# Substitutions in a nanobody against a probable molybdenum cofactor guanylyltransferase

The target, from Marinimicrobia bacterium: MRYKISCAILAGGRSSRMGKDKALLEVNGKKLVQRVHEKVKNLFAETIVIANKPDALTFLDIPVFPDLIANLGPLGGIYTALKHSSFPQCLVIACDLPFIPEELIRSLCDDAGGYDILSIDFGRGVEPLCAVYHQDCIKMIENQIESKNYKVSDLFDHVTVKIKHVPKGHSDSFYGFFNINTPEDMQKAEMIMKNDEDGR

The starting nanobody, numbered sequentially along its chain: EVQLVESGGGLVQPGGSLRLSCVGSGRDFGLYVVGWYRQAPGQEPEFLARISSTGYPYYADSVKGRFTISRDLAKSTVYLQMDYLKPEDTAVYYCNAERHYHGLSAWGQGTQVTVSS

The two are predicted to dock like this:
Amino acid sequence: MRYKISCAILAGGRSSRMGKDKALLEVNGKKLVQRVHEKVKNLFAETIVIANKPDALTFLDIPVFPDLIANLGPLGGIYTALKHSSFPQCLVIACDLPFIPEELIRSLCDDAGGYDILSIDFGRGVEPLCAVYHQDCIKMIENQIESKNYKVSDLFDHVTVKIKHVPKGHSDSFYGFFNINTPEDMQKAEMIMKNDEDGR
Amino acid sequence: EVQLVESGGGLVQPGGSLRLSCVGSGRDFGLYVVGWYRQAPGQEPEFLARISSTGYPYYADSVKGRFTISRDLAKSTVYLQMDYLKPEDTAVYYCNAERHYHGLSAWGQGTQVTVSS
């Protein structure tokens, strides 16, 4: 059964540290955006991608939308996701988190009712790009943009946010809970996938 | 810190209605999620409904369609409208306010609702 929640994969981030579009970086032969899409495609009634070079992502065969307002950072991606969502709630997930367990995604979707945002703390702080947003956040984001304030943390201060904490046994692992930002992170990701393939 | 005062409880006949009020005082009450719970003697507390700072409501299945939660930010008040009341709705009703991101929580002292003929 699919959730009546939209899923928006944010794939428009630039990585100056890696010199490439992060969504198109590969771990064991698959692009990061592909790995996230494959994890979520059967869970949600609607899946979309937010990216500023949509032509590079036509291989996904799902809707790709550029940011509605340029140069707003992650807040712009969240805003665009909510504006294109067909459902009142939208899971926003960054393409640089390809190992998030499906069970955690389901937990967010199951528990999101009555909160403006339900997000996760992976033990290193709240991750705004792994969270369910309610459409009522749109007006709050518009007010922030009008004030030239693009910080997602300030949105979190002004709406009702519930935080889920990852169980301690899982939060001590590098599996599934790190962002891919550096060549060292890429090496770690490849090691995780290699161990999964070799693991008993 | 937030303080909560419930009111509106009382005795009502089956099929009747009551409107509970939760008045909040303190800094930033309008940013809290506010919920209603109830507890009958000898039973575990039961979640009924909550409403976010933006007015997004959520209901437990047991009361969906009969209870309506709403919020008036100008009056710093959250309401629980209870319709078609049944004897099994008899309980002490509590409001709760939480601001999870900041680790803040408060409870009211409760208001008795009794449904009997």

All structures here are computer models, and the binding effects are predicted from them rather than measured.

## Ser53 to Asn and Tyr56 to Gln

Q: Are the binder's CDR2 substitutions Ser53 to Asn and Tyr56 to Gln an improvement or a regression?

A: A predicted regression, so the starting design remains the baseline, the best so far. Ser53 hydrogen-bonds to target Asp116 and Thr160, while Tyr56 bonds to target Gln89 and lies against Gly113, Gly114, Tyr115 and His134. The variant cannot be placed reliably, and neither substitution can be blamed alone.

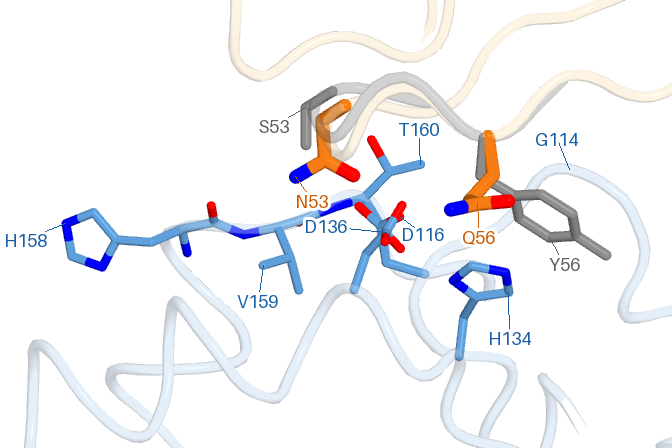
Ser53 to Asn and Tyr56 to Gln overlaid on the baseline near target Asp116, His134 and Thr160, with old side chains gray, new ones orange and target residues blue. Only one of the repeated predictions is pictured each time, with dashes for its possible hydrogen bonds; a bond that most other predictions lack is treated as absent in the text.

## Leu31 to Asn and Ser52 to Arg

Q: How do Leu31 to Asn in CDR1 and Ser52 to Arg in CDR2 alter target recognition?

A: Predicted recognition worsens. Baseline Leu31 rests against target His158, and Ser52 hydrogen-bonds to target Asp116. Arginine may be too bulky here, but the pair yields no dependable complex to check.

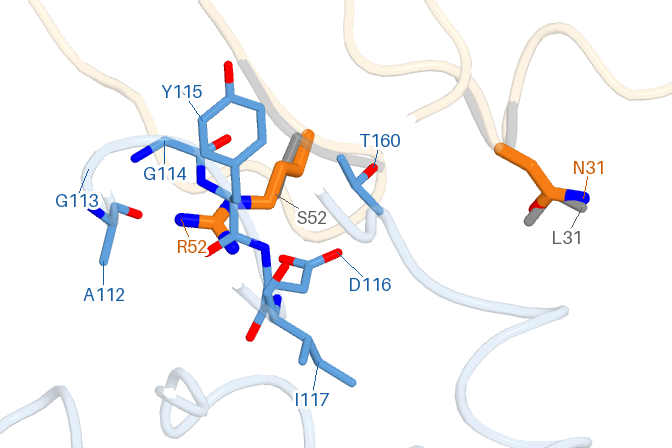
Leu31 to Asn and Ser52 to Arg overlaid near target Tyr115, Asp116 and Thr160.

## Tyr32 to Lys

Q: Is Tyr32 to Lys in CDR1 beneficial for engaging the target?

A: No, it is predicted to be detrimental. Tyr32 only grazes target Thr160 and the variant's placement is uncertain, so contacts do not explain the loss.

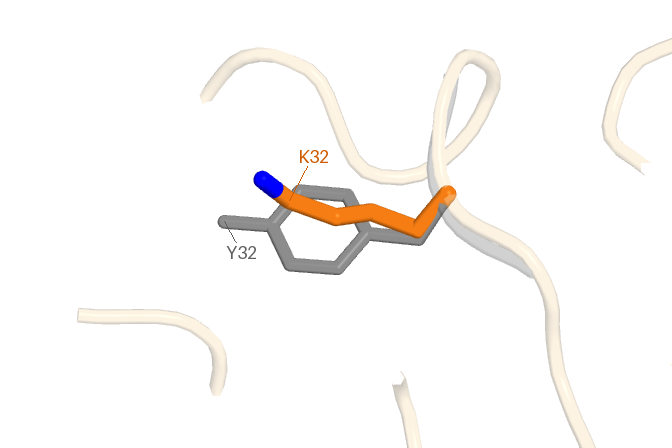
Tyr32 to Lys overlaid on the baseline, with no target residue close enough to draw.

## Val33 to Ala

Q: Does Val33 to Ala in CDR1 favour binding or disfavour it?

A: It favours predicted binding and joins the baseline. Valine touches target Tyr115 and Thr160; alanine keeps only Thr160. In CDR3, Glu98 gains a salt bridge to target Lys162, and His100 gains packing and a hydrogen bond with target Ile163. The smaller side chain may let that loop settle closer.

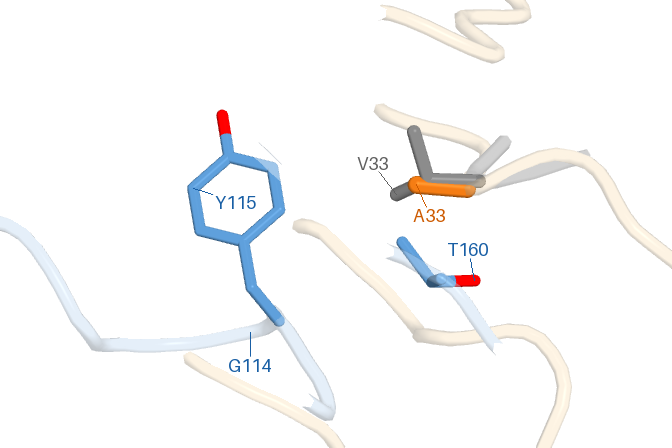
Val33 to Ala beside target Gly114, Tyr115 and Thr160.

## Leu31 to Asp

Q: Could Leu31 to Asp weaken the interaction?

A: Yes, it is expected to weaken it greatly. No trustworthy binding arrangement emerges. A short, charged side chain probably cannot replace leucine's nonpolar contact with target His158.

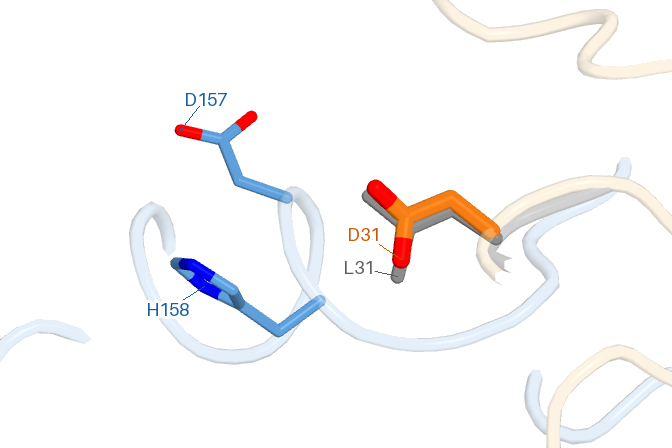
Leu31 to Asp overlaid near target Asp157 and His158.

## Ile51 to Pro and Ser53 to Val

Q: Is pairing Ile51 to Pro with Ser53 to Val an improvement or a regression?

A: A large predicted regression, with the binding mode unresolved. Ile51 hardly reaches target Gly114, but proline could distort CDR2. Valine cannot make serine's side-chain hydrogen bonds to target Asp116 and Thr160, and may crowd them. Either substitution could be responsible.

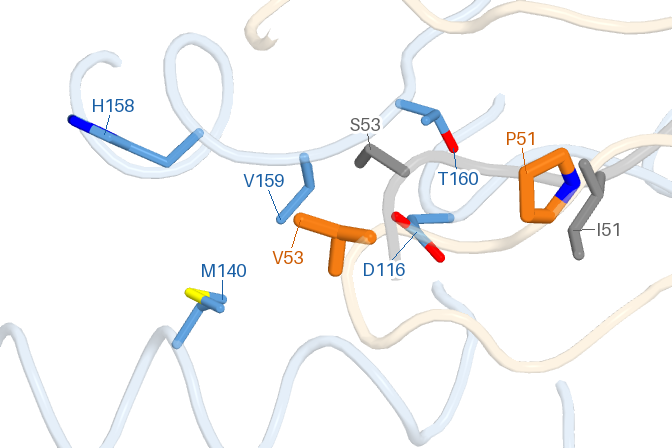
Ile51 to Pro and Ser53 to Val near target Asp116, Val159 and Thr160.

## Tyr58 to Asp

Q: How does Tyr58 to Asp in CDR2 alter recognition?

A: Modelled recognition worsens sharply. Tyr58 lies against target Gly113, where the absence of a side chain exposes backbone to a flat ring. Aspartate presumably cannot cover that surface, though its own contacts are uncertain.

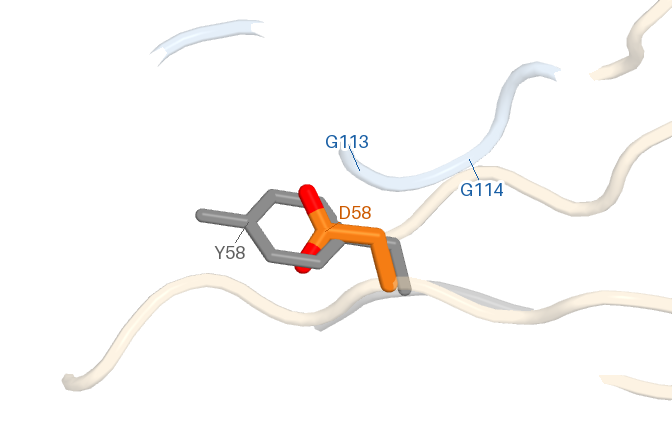
Tyr58 to Asp beside target Gly113 and Gly114.

## Tyr56 to Phe

Q: Can Tyr56 to Phe be regarded as beneficial?

A: No, it is predicted to be inconsequential, and the baseline keeps tyrosine. Phenylalanine trades the hydrogen bond to target Gln89 for packing and still meets Gly113, Gly114, Tyr115 and His134. The hydroxyl therefore seems dispensable.

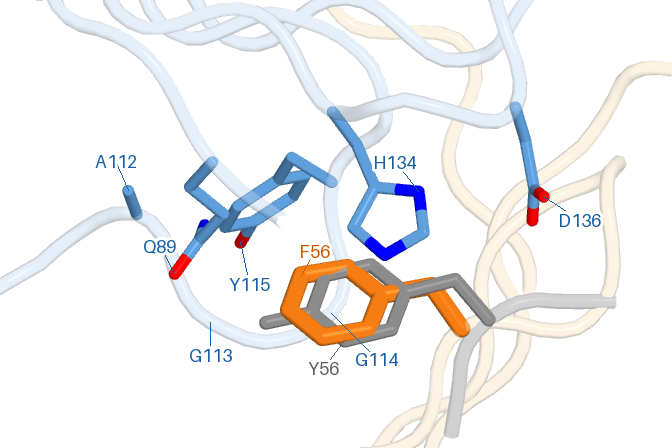
Tyr56 to Phe among target Gln89, Gly113, Gly114, Tyr115 and His134.

## Glu98 to Arg

Q: Does Glu98 to Arg in CDR3 favour binding or disfavour it?

A: It strongly disfavours computed binding. Glu98 forms a salt bridge with target Lys162, so reversing its charge probably turns attraction into repulsion. The variant has no reliable position on the target.

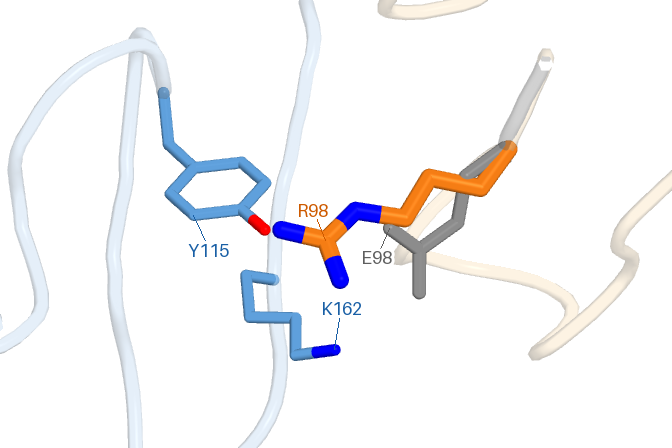
Glu98 to Arg overlaid near target Tyr115 and Lys162.

## Ser53 to Ala and Ser105 to Asn

Q: Could Ser53 to Ala with Ser105 to Asn weaken the interaction?

A: Unlikely; the pair is predicted to strengthen it, and both enter the baseline. Ala53 gives up serine's side-chain hydrogen bonds, keeps its backbone bond to target Thr160 and nestles against Val159. Binder position 105, in CDR3, makes no lasting contact before or after. The new nonpolar contact is a plausible cause, but neither substitution is tested alone.

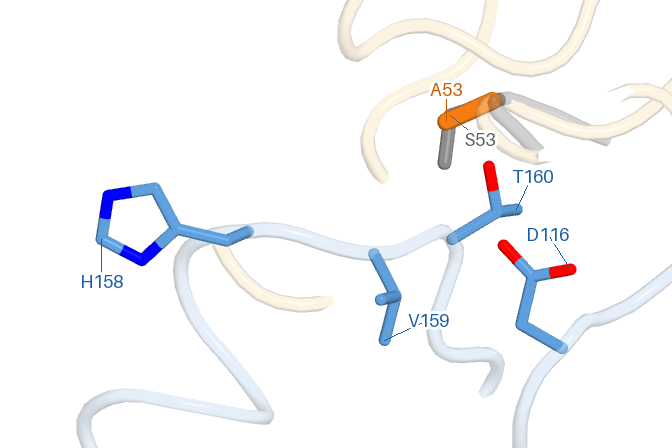
Ser53 to Ala beside target Asp116, Val159 and Thr160.

## Leu31 to Ser

Q: Is Leu31 to Ser an improvement or a regression over the baseline?

A: A large regression in predicted binding. Ser31 makes a backbone hydrogen bond to target Thr160 but loses the packing against His158. Binder Glu98 exchanges its salt bridge to target Lys162 for a hydrogen bond to Tyr115. Extra packing by binder Ser52 and Tyr56 apparently cannot compensate.

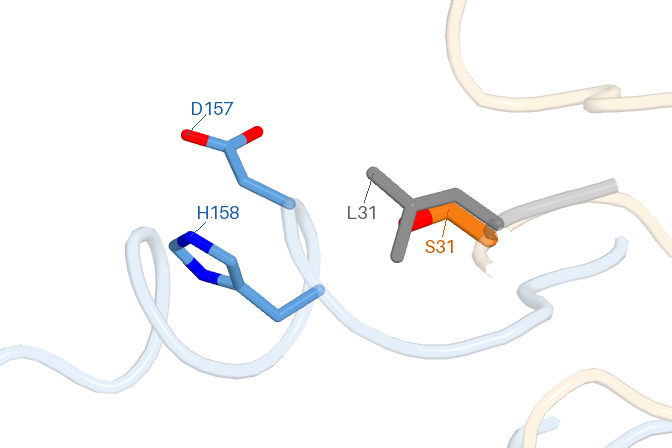
Leu31 to Ser beside target Asp157 and His158.

## Tyr56 to Leu

Q: How does Tyr56 to Leu alter recognition?

A: Predicted recognition becomes much worse, and no convincing complex forms. Since phenylalanine is tolerated, the target surface around Gly114, Tyr115 and His134 seems to need a flat aromatic ring, beyond mere hydrophobicity.

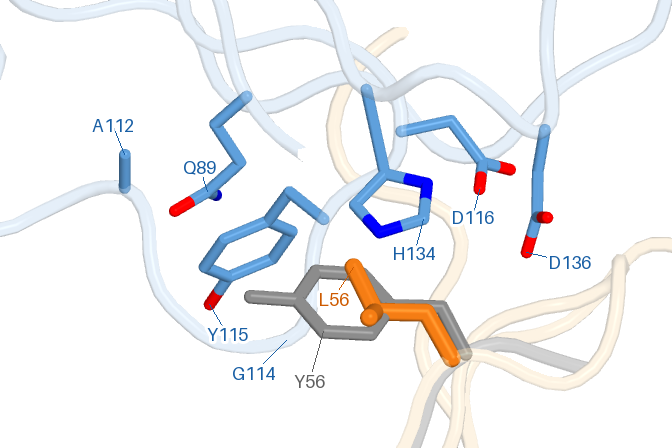
Tyr56 to Leu among target Gln89, Gly114, Tyr115 and His134.

## His100 to Asp

Q: Is His100 to Asp in CDR3 beneficial for engagement?

A: Yes, the predicted benefit is large, and the baseline adopts it. Like histidine, aspartate leans on target Lys162 and hydrogen-bonds to the Ile163 backbone. Its negative charge plausibly suits the lysine, although no salt bridge between them appears. Binder Ala33 and Ser52 also gain contact with target Tyr115, and binder Leu31 adds a backbone hydrogen bond to target Thr160.

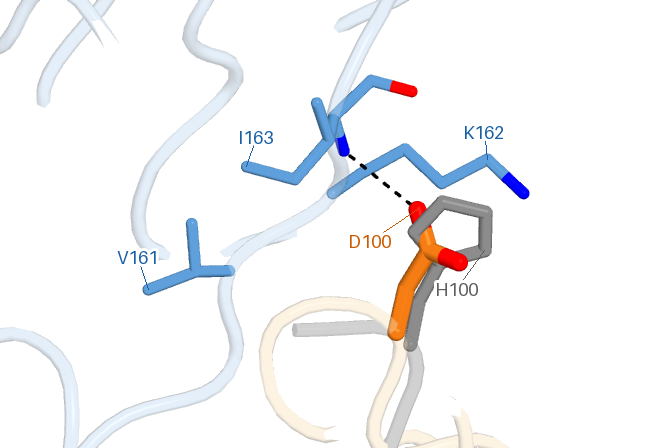
His100 to Asp beside target Val161, Lys162 and Ile163.

## Tyr58 to Val

Q: Does Tyr58 to Val favour binding or disfavour it?

A: It heavily disfavours modelled binding. Baseline Tyr58 covers target Gly113 and Gly114, whereas the variant's placement is unclear. With both valine and aspartate faring poorly, the ring's reach and breadth probably matter.

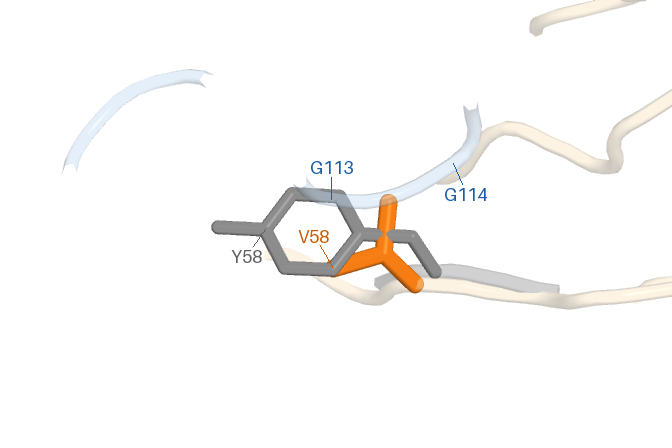
Tyr58 to Val beside target Gly113 and Gly114.

## Ser52 to Gly

Q: Could Ser52 to Gly weaken the interaction?

A: Yes, a large weakening is predicted. Serine touches target Tyr115 and hydrogen-bonds to Asp116, while glycine merely brushes Gly114 and Thr160. Binder Thr54 also loses contact with target Val159, suggesting that serine helps hold CDR2 in place.

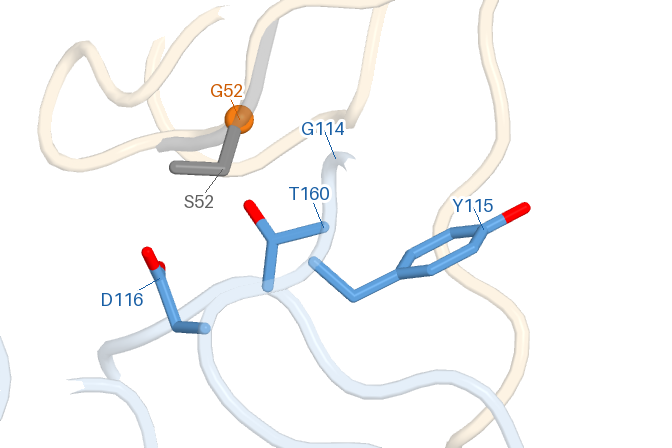
Ser52 to Gly among target Gly114, Tyr115, Asp116 and Thr160.

## Ser52 to Met and Asp100 to Asn

Q: Is Ser52 to Met with Asp100 to Asn an improvement or a regression?

A: A large computed regression. Methionine puts bulk in place of the hydroxyl that bonds to target Asp116, and asparagine removes the charge beside target Lys162. Both could hurt, but their effects are inseparable and the new contacts uncertain.

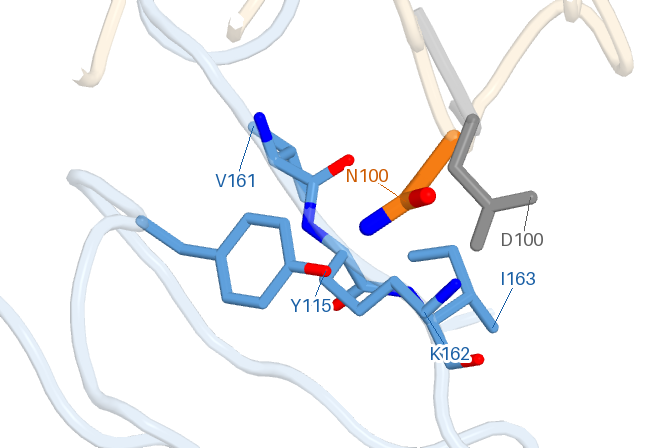
Asp100 to Asn overlaid near target Val161, Lys162 and Ile163.

## The resulting design

The best design carries Val33 to Ala, Ser53 to Ala, His100 to Asp and Ser105 to Asn. Its interface is modelled with confidence, and its predicted binding is far better than that of the starting nanobody.

Its sequence: EVQLVESGGGLVQPGGSLRLSCVGSGRDFGLYAVGWYRQAPGQEPEFLARISATGYPYYADSVKGRFTISRDLAKSTVYLQMDYLKPEDTAVYYCNAERDYHGLNAWGQGTQVTVSS

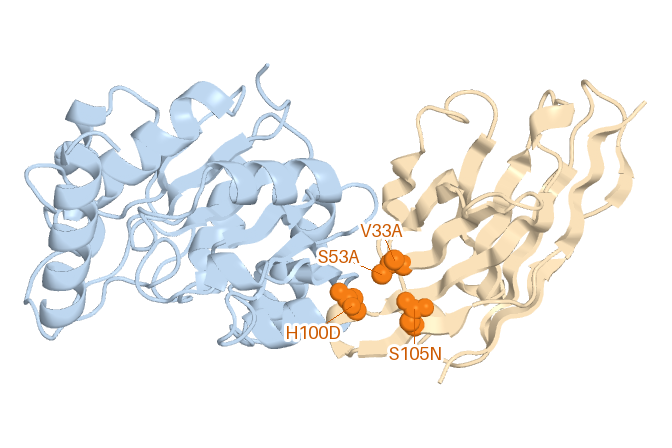
The final complex, with the target pale blue, the binder pale orange and the substituted side chains as orange spheres.

## What this target wants from a binder

In CDR2, the predictions favour aromatic rings at binder positions 56 and 58, covering target Gly113 and Gly114, with either tyrosine or phenylalanine serving at 56. They also favour a small hydrogen-bonding side chain, Ser52, facing target Asp116, which the unvaried binder Thr54 engages too.

Near target His158 to Thr160, they prefer nonpolar leucine at binder position 31 and small alanine at 33. Alanine also suits 53, at least alongside Asn105. In CDR3, they favour acidic residues at 98 and 100 beside target Lys162.

They argue against short polar residues at binder position 31, lysine at 32, glycine at 52, a positive charge at 98 and the loss of either CDR2 ring. Larger side chains at 52 or 53 and proline at 51 also look unfavourable, though that evidence comes only from paired substitutions.